Researcher: The target is a PadR-like family transcriptional regulator from Halobacteria.

Target sequence: MSKWLHSGRRRDVCALLYEAGSLRAQQLKNRITSHYNERIDPQSFHAMLTALEESGHVESRTEGIADVYRLTDAGVSALLDHYDWLSERIEGGSERIEGEKEDGAKSGSGDGSNA

Starting binder sequence: SLYLISQLKPGMSGKEAAAIVNAFIAGIKYTIEKFKDNPKLKEQVANLELGIDKLNLIIEGYKDEPKLTKSEIMEYKEQMRKVARVIREAYALA

Structure prediction before any mutation:
């Protein structure tokens, strides 16, 4: 599985799907638009959904005249792995700000929040 | 139905497009009222209600935009065509 979560929009789409369980395409688009307070071109939005399906992170089903999107198991794993990685970076940064004033003064193996 | 779809043109404002789409939604509501008590058409009525919800979401996204792009107009048209097919199906089955 390639590094599909390198796009901020793809990550945010996956986060919204994880939170909701599933969303219809227009619901998802409106939530992304609301999150960024900026409209997204419909063709670009659908291309992103297609890319997420092709990478195996998102799947869709037709329900009547709507397409409903959800994360696959691989999509859940990729999202949570990214969340874990990001959390470690933020915790390391917070520890530096709270406890460290001088580089080199802190020789601790303790600056290893990196997983 | 097809006439209202053809009225949507790239470059029109979100408000102009919303007026056309709201007229289309009124037609959907009329069809729902006509068929809501027909047990053979439960699926069609549900899809028409879903169609209204989808079109209202698009209206909310674009209503304040001074000028809609070609792709945004096609987004409306695609959804309206899907609904138009459900309307035709409902009349054929009734």
């Amino acid at each position: 599985m390639s590094k599909w979560l390198h796009s901020g929009r793809r990550r945010d789409v996956c986060a919204l799907l994880y939170e909701a369980g599933s969303l219809r395409a227009q619901q998802l688009k409106n939530r992304i638009t609301s999150h960024y307070n900026e409209r997204i071109d419909p063709q670009s939005f659908h291309a992103m959904l297609t890319a997420l399906e092709e990478s195996g992170h998102v799947e869709s089903r037709t329900e009547g005249i709507a397409d409903v999107y959800r994360l696959t198991d691989a999509g859940v794993s990729a999202l949570l792995d990214h969340y874990d990685w990001l959390s470690e970076r933020i915790e390391g940064g917070s520890e530096r700000i709270e406890g460290e004033k001088e580089d080199g003064a802190k020789s601790g193996s303790g600056d290893g929040s990196n997983a | 139905s097809l006439y209202l779809i053809s009225q949507l043109k790239p470059g029109m404002s979100g408000k102009e497009a919303a007026a056309i789409v709201n007229a289309f939604i009124a037609g959907i509501k009329y069809t729902i009222e006509k068929f809501k008590d027909n047990p053979k058409l439960k699926e069609q009525v549900a899809n028409l209600e879903l169609g209204i919800d989808k079109l209202n979401l698009i209206i909310e996204g674009y209503k304040d935009e001074p000028k809609l792009t070609k792709s945004e107009i096609m987004e409306y048209k695609e959804q309206m065509r899907k609904v138009a097919r459900v309307i035709r199906e409902a009349y054929a089955l009734a």

Modeller: All structures here are computed, and the effects on binding are predicted from them rather than measured.

Researcher: What does K67Y do, in the loop between the binder's third and fourth helices?

Modeller: The mutant is predicted to bind far worse than the starting design, our reference. The binder's Lys67 only grazes the target's Arg39, yet with tyrosine there the binder has no reliable placement. A stiff aromatic ring may suit the loop less than flexible lysine does, but so faint a contact doesn't explain the loss.

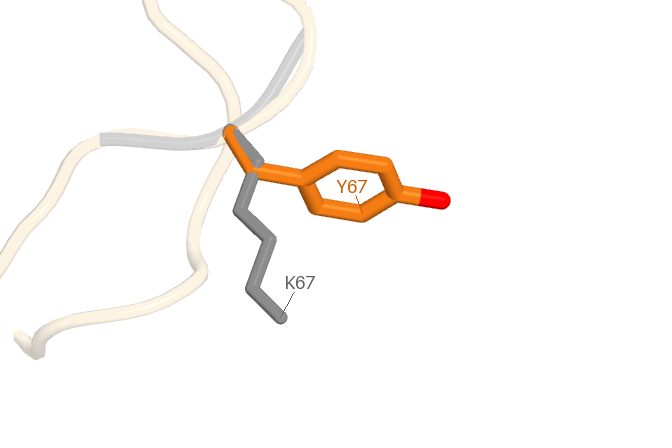
K67Y is overlaid on the earlier pose, with the old side chain gray and the new orange; target residues, blue in close-ups, are too distant to appear. Dashes in these pictures mark polar contacts in a single prediction; the text counts only contacts that most of the models share.

Researcher: And G51Y, in helix 3?

Modeller: The modelled interface deteriorates sharply. The binder's Gly51 lies just within reach of the target's Ile65, and the mutant yields no trustworthy complex. Glycine's lack of a side chain may let the helix approach that target loop, leaving little room for a ring.

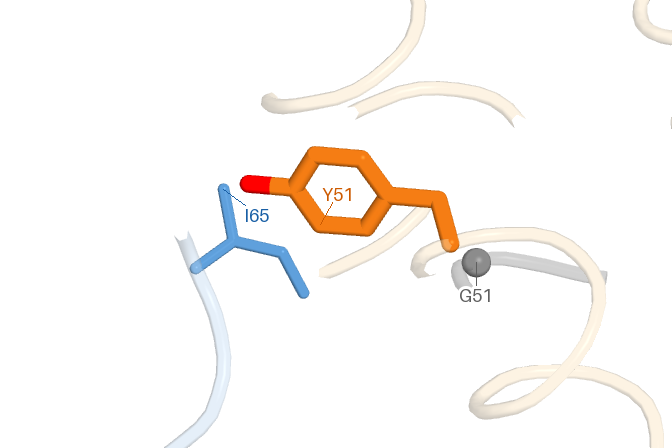
G51Y is shown beside the target's Ile65.

Researcher: How does E72W fare in helix 4?

Modeller: Predicted binding is much worse. The binder's Glu72 forms a salt bridge with the target's Arg39 and rests against its Pro42. With tryptophan, the docking becomes uncertain. It offers more nonpolar surface but no negative charge, so losing the pairing with arginine is a plausible cause, as is the added bulk.

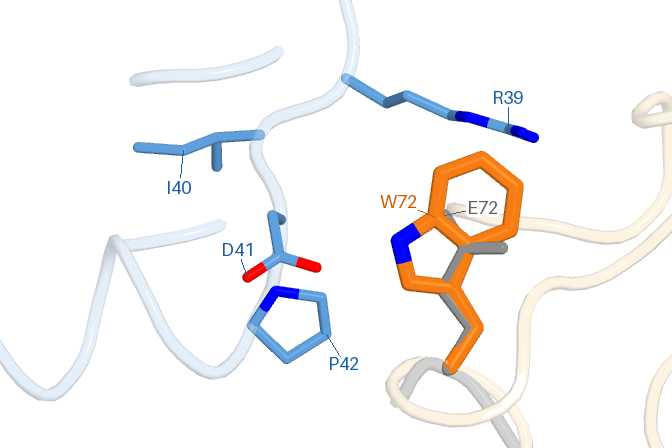
E72W is overlaid on the earlier pose, with the target's Arg39, Ile40, Asp41 and Pro42.

Researcher: What about E65A, back in the loop?

Modeller: The modelled interface improves, and this mutant becomes the reference. The binder's Glu65 lies against the target's Arg39 and forms a salt bridge with it, whereas Ala65 hardly reaches it. Meanwhile, the backbone of the binder's Lys67 gains a hydrogen bond to that arginine, and its Leu50 loses contact with the target's Ile65. The smaller residue may let the loop settle better around Arg39, outweighing the lost salt bridge.

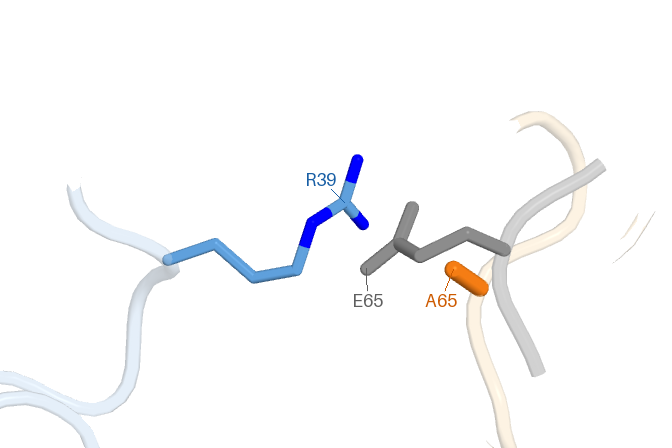
E65A appears with the target's Arg39.

Researcher: With Ala65 carried forward, what happens with N47L in helix 3?

Modeller: It is predicted to bind far worse. The binder's Asn47 sits against the target's Gly64 and Ile65 and hydrogen-bonds to the Ile65 backbone. No dependable arrangement emerges with leucine, which is similar in size but lacks the amide. That suggests the polar bond matters more than filling the space.

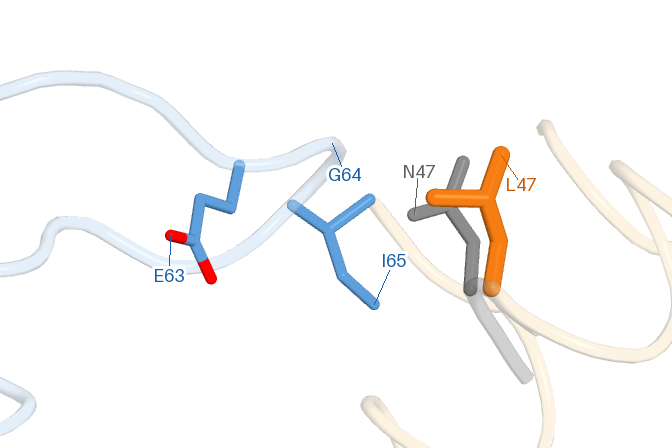
N47L is shown with the target's Glu63, Gly64 and Ile65.

Researcher: How about G51S?

Modeller: The modelled interface deteriorates severely. In place of glycine's light touch on the target's Ile65, there is no convincing bound position at all. Since small, polar serine fares badly just as tyrosine does, I infer that this spot has little tolerance for a side chain.

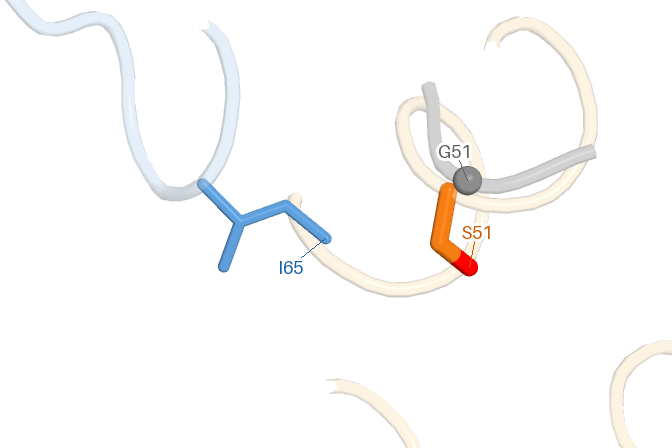
G51S appears next to the target's Ile65.

Researcher: What does L57F do, further along helix 3?

Modeller: Predicted binding is essentially unchanged, so the reference keeps leucine. The binder's Leu57 leans on the target's Gln26 and Gln27, and its backbone hydrogen-bonds to the target's Asn30. Phenylalanine keeps the Gln27 contact and that bond but loses Gln26, while the binder's Leu50 picks up the target's Ala66. These small shifts may cancel out.

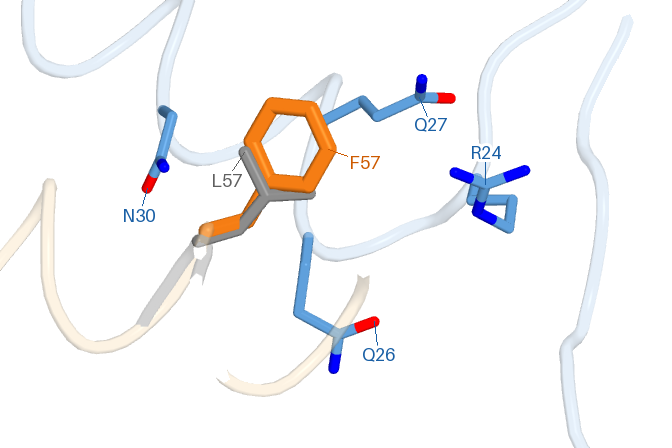
L57F is shown among the target's Arg24, Gln26, Gln27 and Asn30.

Researcher: And E75G, in helix 4?

Modeller: That mutant is expected to bind much worse. The binder's Glu75 makes a salt bridge with the target's Lys29 and lies against its Pro42. With glycine, the binder cannot be placed with confidence. Glycine has no side chain to supply either interaction and tends to loosen helices, so several effects could contribute.

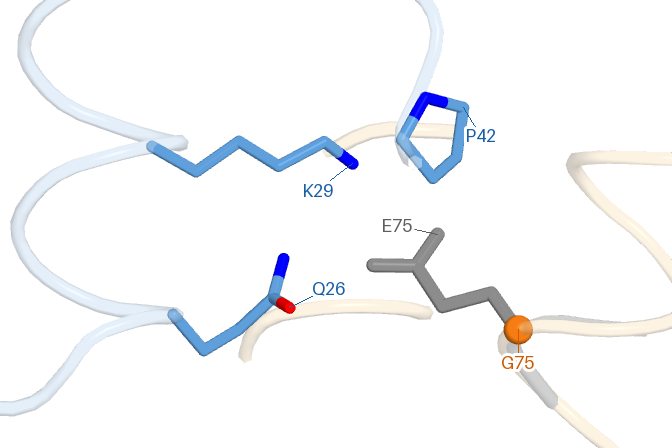
E75G is superimposed on the earlier pose, with the target's Gln26, Lys29 and Pro42.

Researcher: What comes of L50Y in helix 3?

Modeller: The modelled interface deteriorates. In the reference, the binder's Leu50 rests on the target's Arg24, and tyrosine extends that contact to the target's Ile65 and Ala66. However, the binder's Asn47 and Lys54 both lose their hydrogen bonds to the Ile65 backbone, and Asn47 also parts from the target's Gly64. The ring seems to gain its contacts at its neighbours' expense.

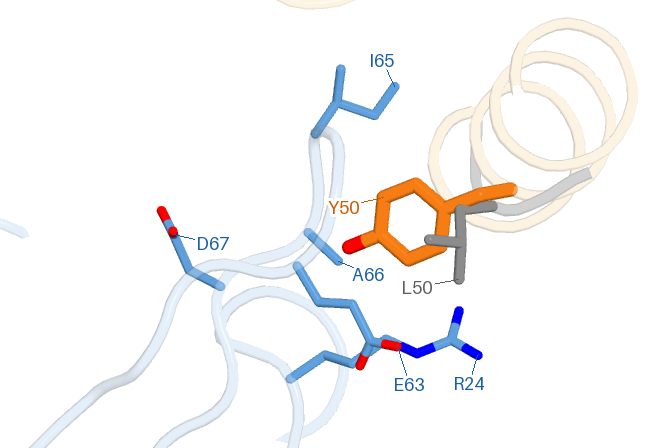
L50Y appears with the target's Arg24, Glu63, Ile65, Ala66 and Asp67.

Researcher: And L50F at the same position?

Modeller: Predicted binding is far worse than for the reference. Phenylalanine trades leucine's contact with the target's Arg24 for one with its Ala66. The binder's Asn47 again loses its hold on the target's Gly64 and Ile65 backbone. Both aromatics disturb that asparagine, which points to the ring's bulk rather than tyrosine's hydroxyl.

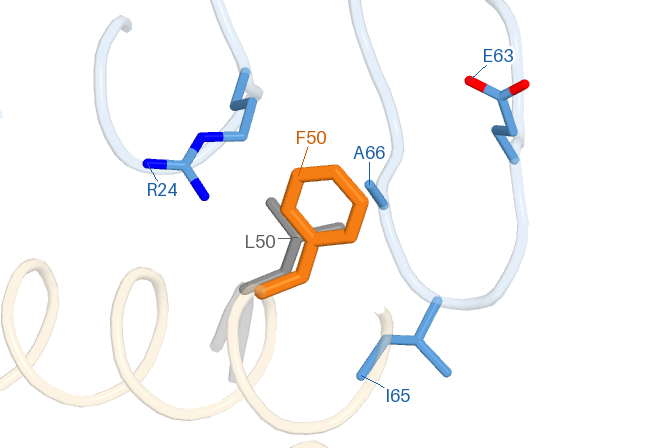
L50F is shown with the target's Arg24, Glu63, Ile65 and Ala66.

Researcher: How does K82Y turn out, in helix 4?

Modeller: The modelled interface deteriorates greatly. The binder's Lys82 only brushes the target's Ile65, and the tyrosine mutant has no well-defined way of docking. Crowding near that target loop is possible, but the contacts leave the cause open.

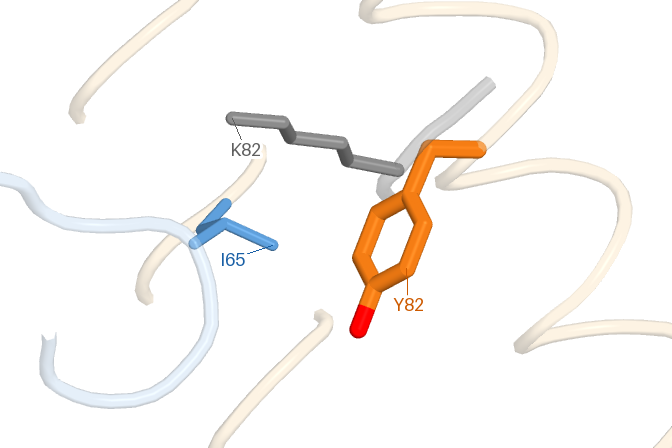
K82Y appears beside the target's Ile65.

Researcher: What about E75L?

Modeller: It is predicted to bind far worse, and its position on the target is unresolved. Leucine favors helices and could in principle cover the target's Pro42, but it cannot replace glutamate's salt bridge to the target's Lys29. Taken with the glycine mutant, this suggests that the carboxylate is what counts.

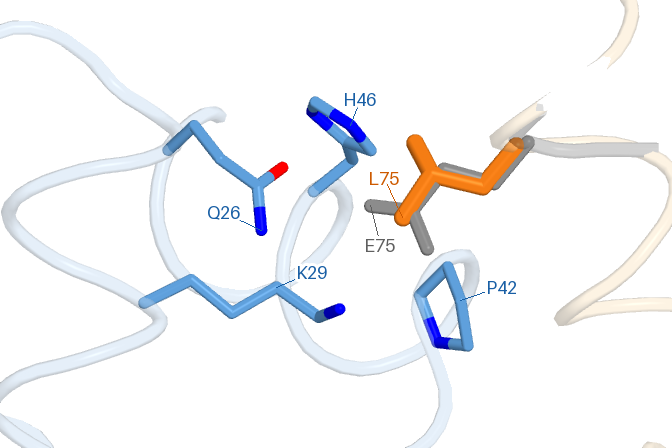
E75L is overlaid on the earlier pose, with the target's Gln26, Lys29, Pro42 and His46.

Researcher: What does D53P do in helix 3?

Modeller: The modelled interface gets worse. The binder's Asp53 has marginal contact with the target's Arg24, and proline makes no consistent target contact, although the binder's Glu75 gains a hydrogen bond to the target's Gln26. Proline lacks the backbone hydrogen that a helix needs, so it may distort this binding helix.

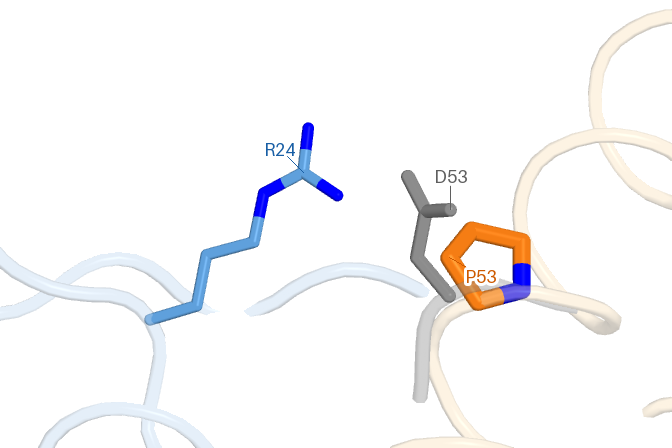
D53P is shown with the target's Arg24.

Researcher: And G61D, near the end of that helix?

Modeller: This mutant is predicted to bind far better and becomes the reference. The binder's Gly61 scarcely reaches the target's Asn30 and Arg39. Aspartate engages a target helix, forming a salt bridge with Lys29, hydrogen-bonding to Asn30 and resting against Thr33. The binder's Leu57 swaps its backbone bond to Asn30 for packing against it, while its Leu50 and Lys54 gain contacts with the target's Ile65 and Gln26, respectively. A short acidic side chain appears to fill unused space beside a positive charge and a hydrogen-bond donor.

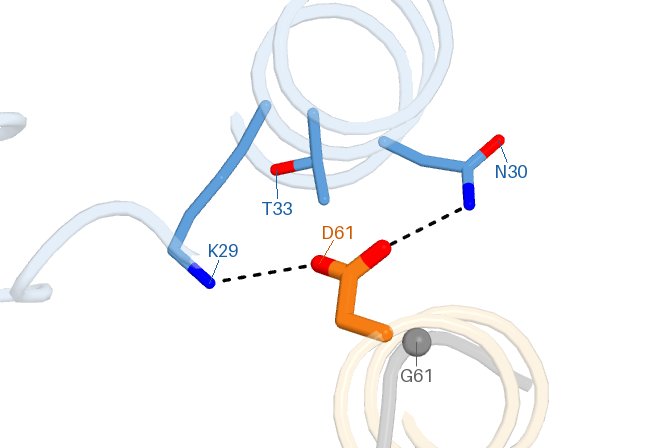
G61D appears with the target's Lys29, Asn30 and Thr33.

Researcher: On top of E65A+G61D, how does S71Q fare in helix 4?

Modeller: The modelled interface deteriorates steeply. The binder's Ser71 hydrogen-bonds to the target's Asp41 and touches its Gln43, whereas the mutant gives no credible complex. Glutamine can also donate hydrogen bonds, but it may be too long for a spacing that suits serine's hydroxyl.

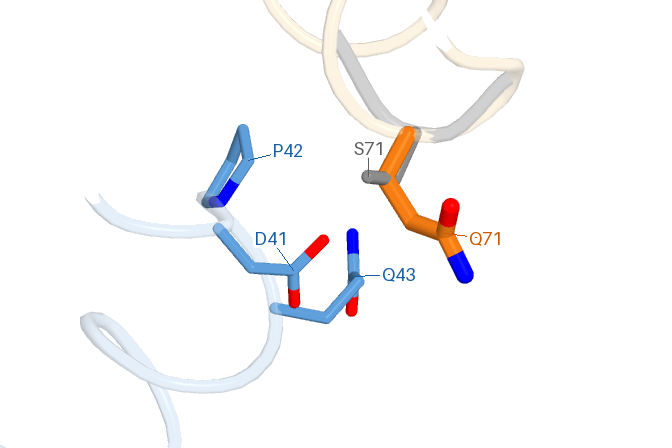
S71Q is superimposed on the earlier pose, with the target's Asp41, Pro42 and Gln43.

Researcher: What happens with E72L?

Modeller: Expected binding is much worse, with no secure placement of the binder. Leucine might mimic glutamate's contact with the target's Pro42, but not its salt bridge to the target's Arg39. Since tryptophan fares similarly despite its different size, the missing charge is the likelier shared cause.

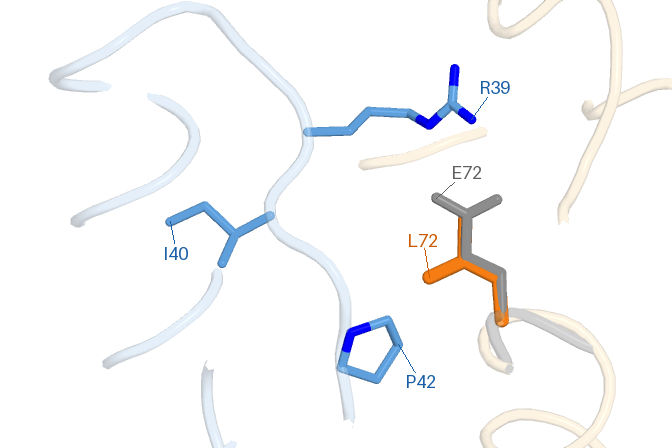
E72L is overlaid on the earlier pose, with the target's Arg39, Ile40 and Pro42.

Researcher: And K54E, a charge reversal in helix 3?

Modeller: The modelled interface improves, and the mutation is kept. The binder's Lys54 lies against the target's Gln26 and hydrogen-bonds to its Ile65 backbone. Glutamate gives up that bond, keeps Gln26, and adds packing and a salt bridge with the target's Arg24. Elsewhere on the binder, Lys82 takes over bonding to the Ile65 backbone, Asp61 settles against the target's Asn30, and Asp53 loses the salt bridge to Arg24 that it has in the reference. Position 54 may be the better place from which to pair with that arginine.

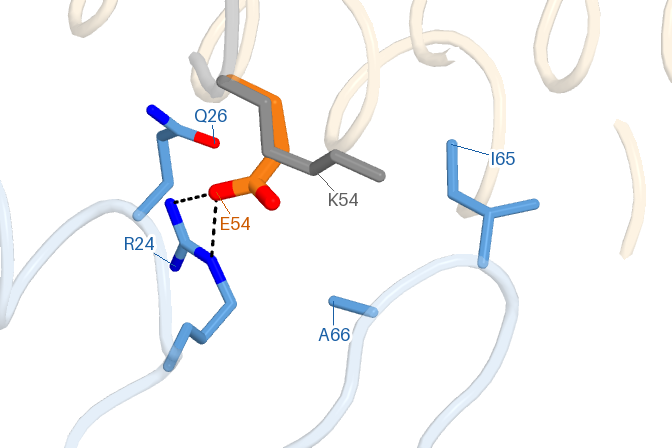
K54E is shown with the target's Arg24, Gln26, Ile65 and Ala66.

Researcher: Which design is best overall?

Modeller: The one carrying E65A+G61D+K54E. It is predicted to bind far better than the starting design, and its interface is modelled with confidence.

Final sequence: SLYLISQLKPGMSGKEAAAIVNAFIAGIKYTIEKFKDNPKLKEQVANLELGIDELNLIIEDYKDAPKLTKSEIMEYKEQMRKVARVIREAYALA

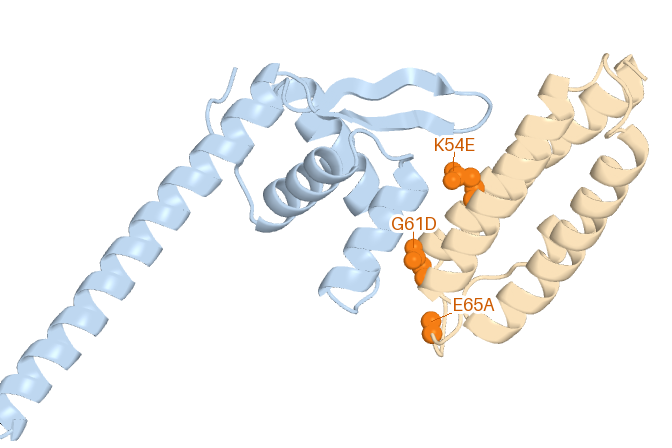
The final complex shows the target in pale blue and the binder in pale orange, with side chains that differ from the start as orange spheres.

Researcher: So what does this target want from a binder?

Modeller: The predictions favor acidic side chains on helices 3 and 4, facing the target's basic residues. The binder's Glu54 pairs with Arg24, its Asp61 and Glu75 with Lys29, and its Glu72 with Arg39. Placement matters, since alanine does better than a salt-bridging glutamate at binder position 65.

They also favor compact polar residues, with the binder's Asn47 bonding to the target's Ile65 backbone and its Ser71 to the target's Asp41. Near the target's Ile65 loop, the binder does best with leucine at 50 and glycine at 51, while its position 57 accepts leucine or phenylalanine.

On the binder, the predictions argue against aromatic rings at 50, 51, 67 and 82, even serine at 51, and proline at 53. They likewise disfavor a nonpolar residue at 47, a longer side chain at 71, and removing the negative charge at 72 or 75.